The target is a eukaryotic cytochrome b5 heme-binding domain-containing protein, possibly just one domain of it: MEFTPAQLIQYNGTDPSKPIYVAIKGRVFDVTTGKSFYGPGGAYAMFAGKDASRALAKMSKNDDDVTPSLDGLTEKEMGVLSDWEKKFEAKYPVVGRVV

The binder starts as this nanobody, numbered sequentially along its chain: QVQLVESGGGLVQAGGSLRLSCAASGNIFGDYAMGWYRQTPGSQRELVATIGGKNFGSAGNTNYVDSVKGRFTISGDNAKNTVYLQMSSLKPEDTAVYYCNLAVLDFRRPSFYDYWGQGTQVTVSS

The predicted pose of the binder on its target:
């Protein structure tokens, strides 16, 4: 399934009838079983309904880092992002891509 | 090593109440959340309620599955490293084994960890 950023934000956990999605490297993960982290008030709620690639690479919770941009990331930061992508793949289903 | 000890299950009539407790011991590193899941024979464990945040007993984020909203309340006691599930207006459909979960997200490694209690039976008679 394909999601625009405007569609993706609808899955940020504010509507309890909808699943919670997080995008990593353009791949959309269903993180609903992780509501305690990504749901409203959770430690990582800023990631819900957004592409968190830069934030994960930089190990940042800053709202300004919750973007798909990989500009200026070091090889080490790209490695951290790849590690997170693998952990999400092992734990959460992929449901689509951001377009 | 993290250990979770559950208590408070039992047999109760429909419309009744129970309070489940889960005490966590051991060292927990990273951001974490605690919660309650339940399971009936032949089914996967389902989320019931979670409480999250760094200080999960004081101002933690709470979430509930729709079927228990308004009837169940999750809370925590930071001083005792304990979370509670207050169950009210119990229905026969709530009959299940209830498991305490401690979920850890270690942002720096990166990694996910789950710790589980032994489970406590809740049986709601009609």

Every structure and every effect on binding that we discuss is computed, and none is measured.

We begin in the binder's CDR1 with D31E, which is predicted to improve binding. The aspartate lies against the target's loop residues A43 and Y44, with a hydrogen bond to Y44 and a salt bridge to K61. The longer glutamate keeps only the packing in this model, but the binder's L105 gains contact with target Y38 and a backbone hydrogen bond to Y44. The benefit may therefore come from how CDR3 settles. This variant becomes the current lead.

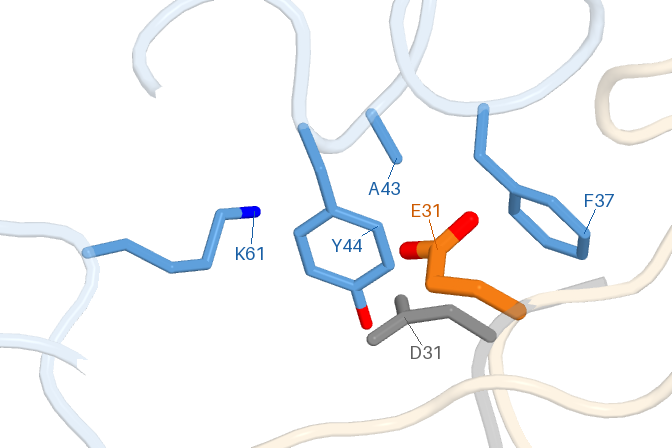
D31E is shown with the old side chain in gray, the new one in orange and target residues F37, A43, Y44 and K61 in blue. These views use one predicted model apiece and draw its polar contacts as dashes; the discussion ignores those that don't recur across predictions.

Now to CDR3, where F112Y is predicted to impair binding. The phenylalanine rests on the target's helical W84, K87, F88 and K91. Tyrosine adds contact with F37 and Y92 and hydrogen bonds to Y38 and Y92, yet the binder's L105 loses what it has just gained. Accommodating the hydroxyl may disturb neighboring contacts, and F112 stays.

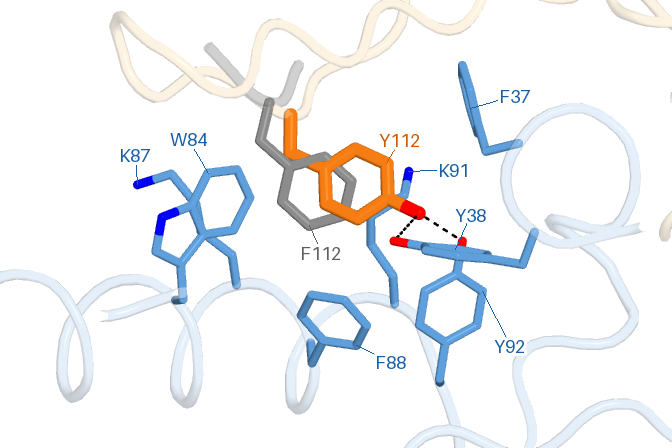
F112Y is shown among target F37, Y38, W84, K87, F88, K91 and Y92.

Y32M, in CDR1, is also expected to impair binding. Either side chain only grazes target F37, but the pose shifts, and the binder's L47, T50 and T62 lose their contacts with target T33, S36 and K35, respectively. Perhaps the tyrosine helps position the binder, so we leave it in place.

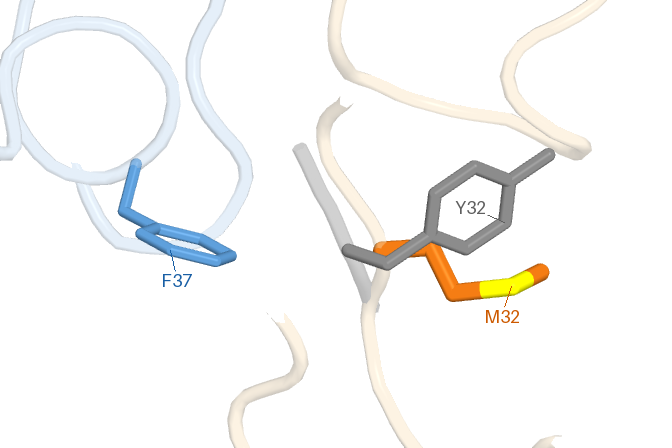
Y32M is shown beside target F37.

With A103E, the prediction is impaired binding. This CDR3 alanine touches the target's F37. Glutamate keeps that contact and forms a salt bridge with K91, while the binder's L105 loses touch with target Y38. Holding a negative charge beside an aromatic ring may cost more than the salt bridge returns, and we keep the current lead.

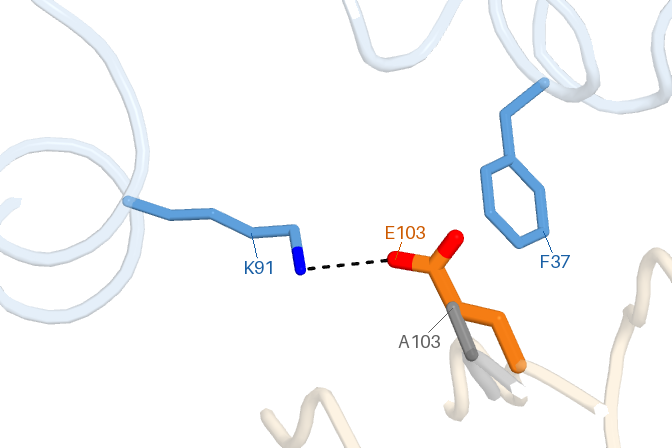
A103E is shown with target F37 and K91.

The pair G52Y/R108K is predicted to impair binding severely. In the current lead, G52 in CDR2 just brushes target S36, and R108 in CDR3 skims M59 and K61. The variant cannot be placed reliably on the target, so we have no new contacts to read and cannot blame either change alone. We set the pair aside.

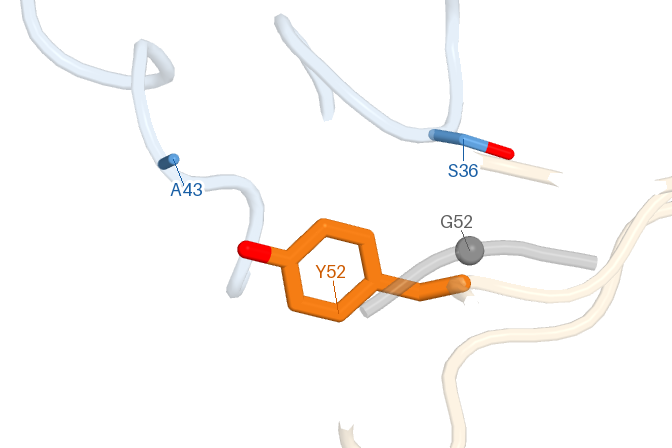
G52Y is shown near target S36 and A43.

For F107V, in CDR3, the calculation points to improved binding. In the current lead, the phenylalanine reaches among the target's Y38, Y44, F47, L56, W84 and F88. Valine keeps Y44, F47 and W84, adds K61, and makes a backbone hydrogen bond to Y44. A compact hydrophobic side chain plausibly lets the loop sit where its backbone can form that bond. This is now the current lead.

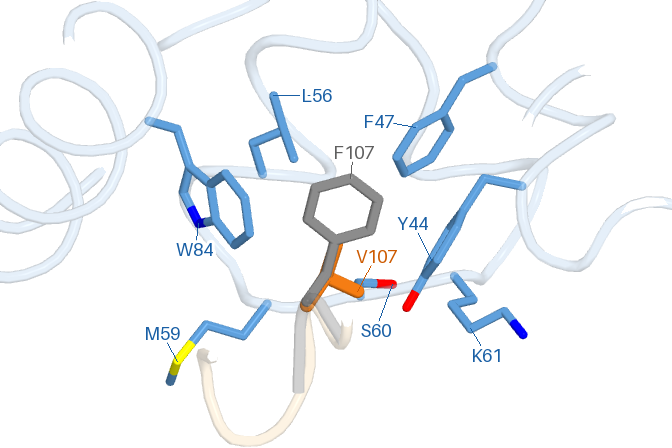
F107V is shown among target Y44, F47, L56, M59, S60, K61 and W84.

Back in CDR1, E31W is predicted to impair binding sharply. In the current lead, the glutamate touches target A43 and Y44 and makes the polar links we saw with aspartate, to Y44 and K61. With tryptophan, no trustworthy complex emerges. A bulky, uncharged ring probably suits this spot beside a lysine poorly, and E31 remains.

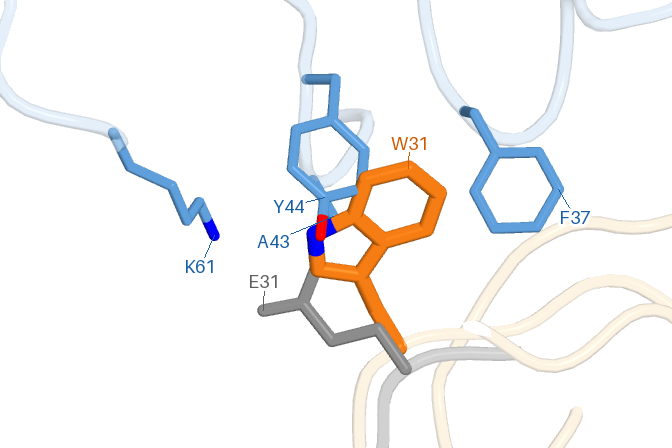
E31W, laid onto the earlier design's pose, is shown with target F37, A43, Y44 and K61.

T50E leaves predicted binding about the same. This CDR2 threonine makes only glancing contact with target T33 and S36, whereas glutamate hydrogen bonds to both the side chain and the backbone of S36. Those bonds may simply replace ones made with water, and we do not carry the change forward.

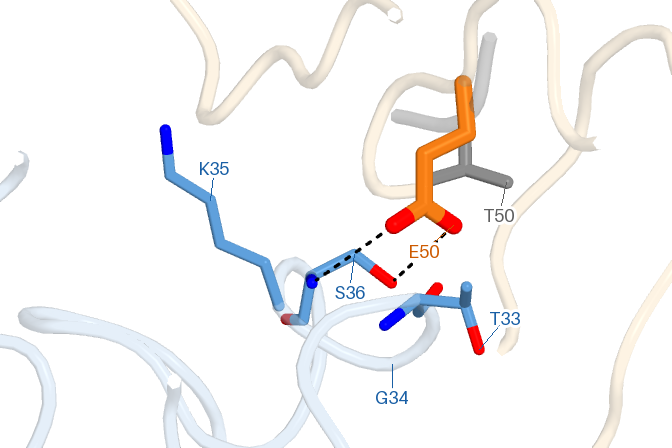
T50E is shown beside target T33, G34, K35 and S36.

Next comes D106G, which is expected to impair binding greatly. The CDR3 aspartate hardly meets the target's Y44 and W84, yet the glycine variant has no dependable placement. Direct contacts do not explain this. Glycine may loosen the backbone between the binder's L105 and V107, so we retain D106.

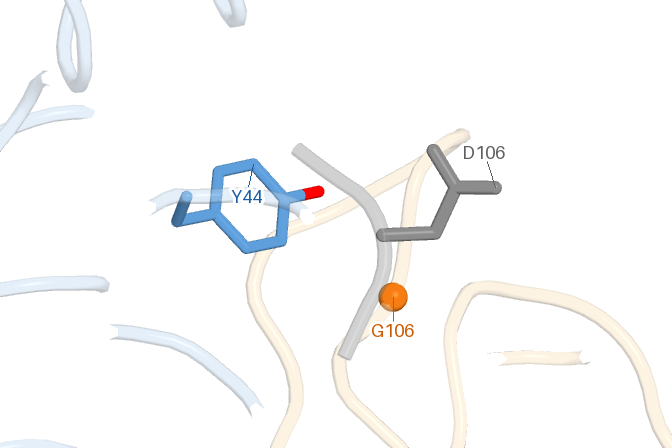
D106G is shown near target Y44.

A large impairment of binding is predicted for A33L/D114Q. In the current lead, A33 in CDR1 sits against target F37, and D114 in CDR3 forms a salt bridge with K91. The variant's position on the target is uncertain. Leucine might crowd the ring, and glutamine gives up the charge, but we cannot separate those effects. Neither change is kept.

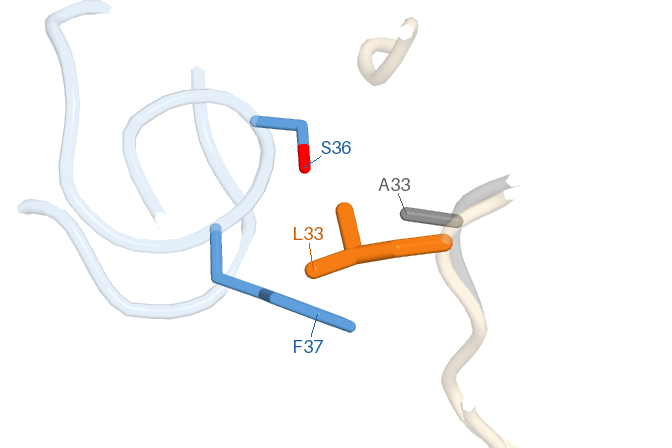
A33L, laid onto the earlier design's pose, is shown with target S36 and F37.

G52Y/A103H is predicted to improve binding. Where the CDR2 glycine only brushes target S36, tyrosine lies against F37 and A43. In CDR3, histidine preserves the alanine's contact with F37 and extends to K91, probably without the full charge that glutamate brings. The two rings may enclose F37 more completely, though the credit belongs to the pair. Notice that Y52 can be accommodated, despite the earlier result alongside R108K. Both changes enter the current lead.

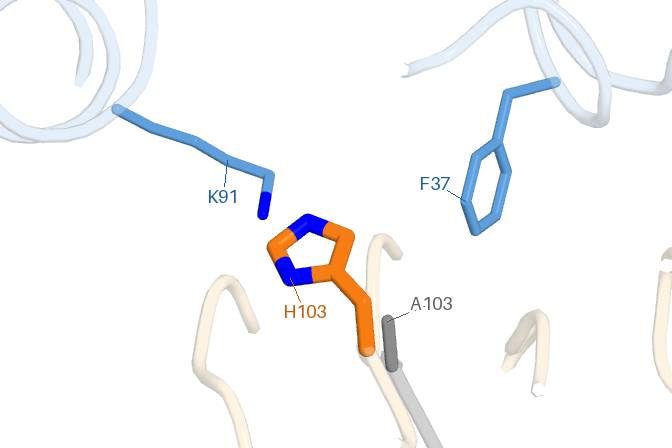
A103H is shown with target F37 and K91.

With F29S/G53A, we see essentially no change in predicted binding. Neither position, in CDR1 and CDR2 respectively, holds a lasting contact with the target before or after. The binder's R108 picks up contact with target K61, to no evident benefit, and the current lead stands.

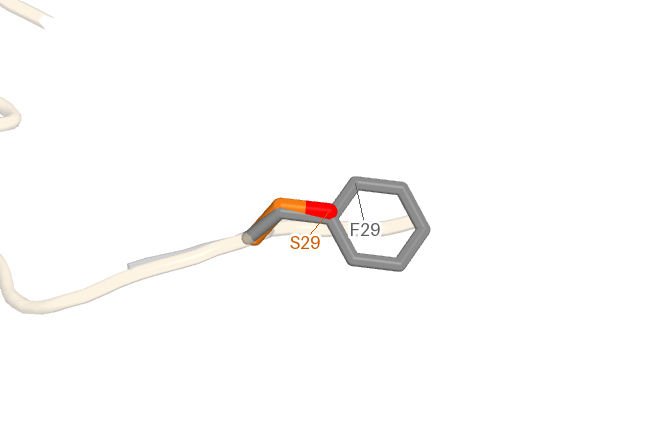
F29S is shown with no target residue close enough to be drawn.

R109S/S111P, both in CDR3, is predicted to impair binding substantially. R109 has only a passing contact with target M59, as S111 does with W84, yet the variant yields no credible arrangement. Proline restricts the backbone and would here follow another proline, which might distort the loop, but losing the arginine could matter too. We discard both changes.

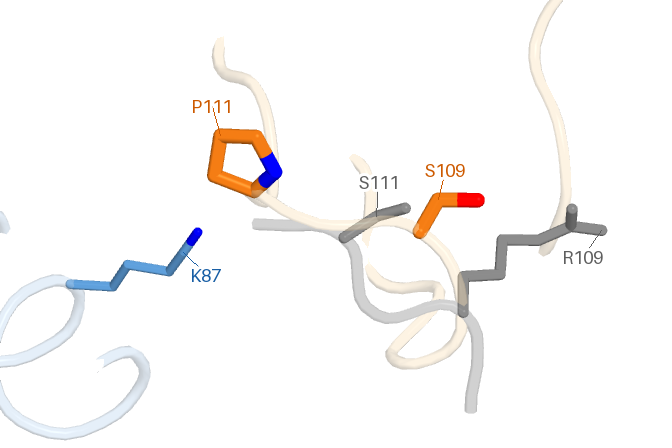
R109S/S111P, laid onto the earlier design's pose, is shown near target K87.

Computed binding is largely unchanged by P110G. The CDR3 proline rests against target W84, while glycine instead makes a backbone hydrogen bond to K87. Nearby, the binder's V107 trades target K61 for M59 and S60. These gains and losses seem to cancel, and the proline stays.

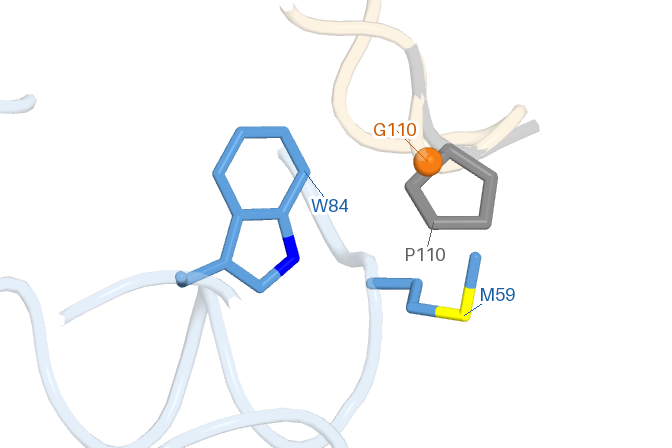
P110G is shown with target M59 and W84.

In CDR2, I51Q/G53A makes little difference to predicted binding. Isoleucine and glutamine alike only skim target S36, and position 53 stays clear of the target. That fits with neither side chain doing much at the interface, and we keep the current lead.

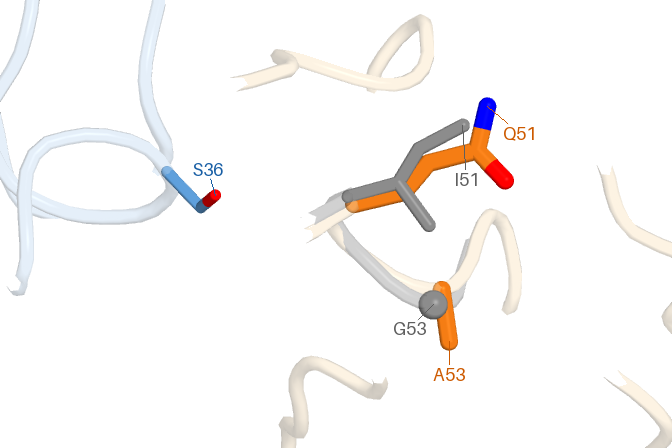
I51Q/G53A is shown near target S36.

For Y52N, the model predicts impaired binding. The tyrosine covers target F37 and A43, whereas the smaller, polar asparagine only just reaches S36. The binder's E31 also gains contact with A43 but loses its hydrogen bond to Y44 and its salt bridge to K61. This single change suggests that the ring at 52 does useful work, so it stays.

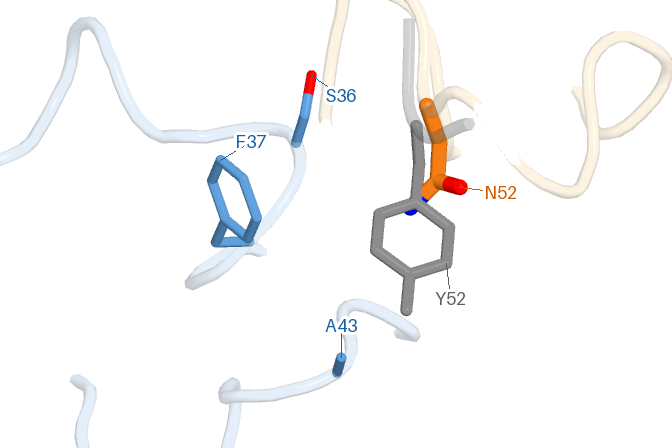
Y52N is shown with target S36, F37 and A43.

L105M/R109F is expected to impair binding markedly. In CDR3, L105 nestles among target F37, Y38, Y44 and W84. Methionine keeps these and adds F88 and a backbone hydrogen bond to Y44, while position 109 swaps a faint contact with M59 for one with W84. Elsewhere the binder's E31 and Y52 gain packing, but E31 loses its hydrogen bond to target Y44, A33 leaves F37, and L47 leaves T33. The wider fit may suffer, through either change or both, and we take neither.

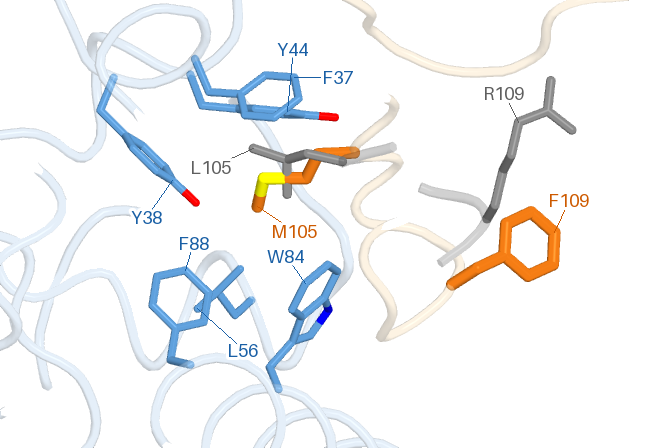
L105M/R109F is shown among target F37, Y38, Y44, L56, W84 and F88.

At F112D, we find a large predicted impairment of binding. The phenylalanine spans the target's W84, K87, F88, K91 and Y92. Aspartate keeps W84 and K87 and forms a salt bridge with K91, but abandons F88 and Y92, and the binder's E31 loses its hydrogen bond to target Y44. Charge pairing appears to be a poor substitute for aromatic packing here, and F112 is retained.

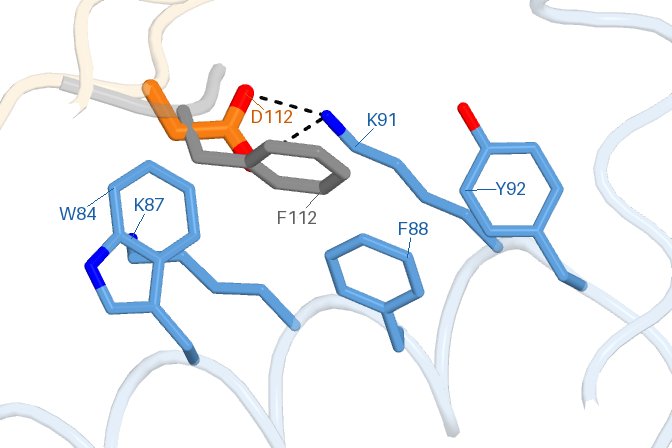
F112D is shown among target W84, K87, F88, K91 and Y92.

Y32R/F112I is predicted to impair binding heavily. It replaces the binder's tyrosine at the edge of target F37 and the phenylalanine spanning W84, K87, F88, K91 and Y92, and no convincing complex results. Other replacements at each position also fare poorly in the predictions, so either change could be responsible. The current lead holds.

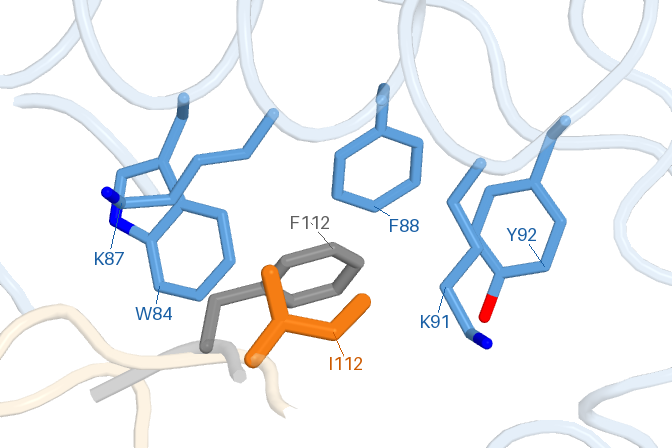
F112I is shown with target W84, K87, F88, K91 and Y92.

The best design overall, then, carries D31E/G52Y/A103H/F107V. It is predicted to improve binding greatly over the start, and its interface is modelled with confidence.

Here is its sequence: QVQLVESGGGLVQAGGSLRLSCAASGNIFGEYAMGWYRQTPGSQRELVATIYGKNFGSAGNTNYVDSVKGRFTISGDNAKNTVYLQMSSLKPEDTAVYYCNLHVLDVRRPSFYDYWGQGTQVTVSS

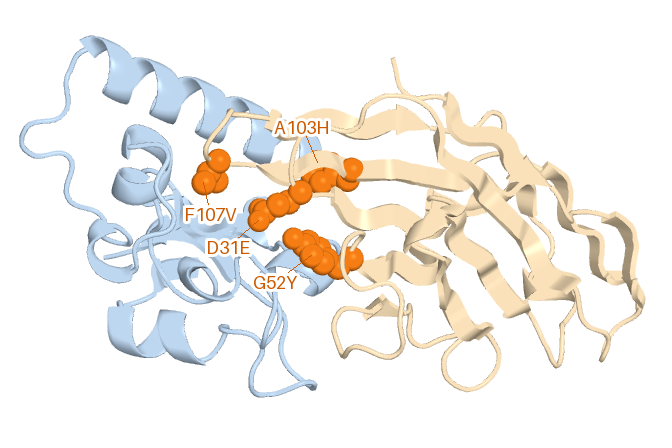
The whole final complex shows the target in pale blue, the binder in pale orange and the side chains that differ from the start as orange spheres.

So what does this target want? The predictions favor hydrophobic cover for its aromatic residues, supplied largely by CDR3. That means leucine at binder position 105 against target F37, Y38, Y44 and W84, a compact valine at 107 with its backbone bonded to Y44, and phenylalanine at 112 against W84, F88 and Y92. Around target F37, they favor the binder's aromatic Y52, together with H103 and the small A33. The favored design also has acidic side chains at 31 and 114, facing the target's K61 and K91.

The predictions argue against a hydroxyl or a negative charge at binder position 112, glutamate at 103, tryptophan at 31 and asparagine at 52. They also favor keeping Y32 and D106, which may support the binder's shape despite scant contact with the target. Above all, an added hydrogen bond or salt bridge does not by itself improve predicted binding, so judge each change by what happens to the packing around it.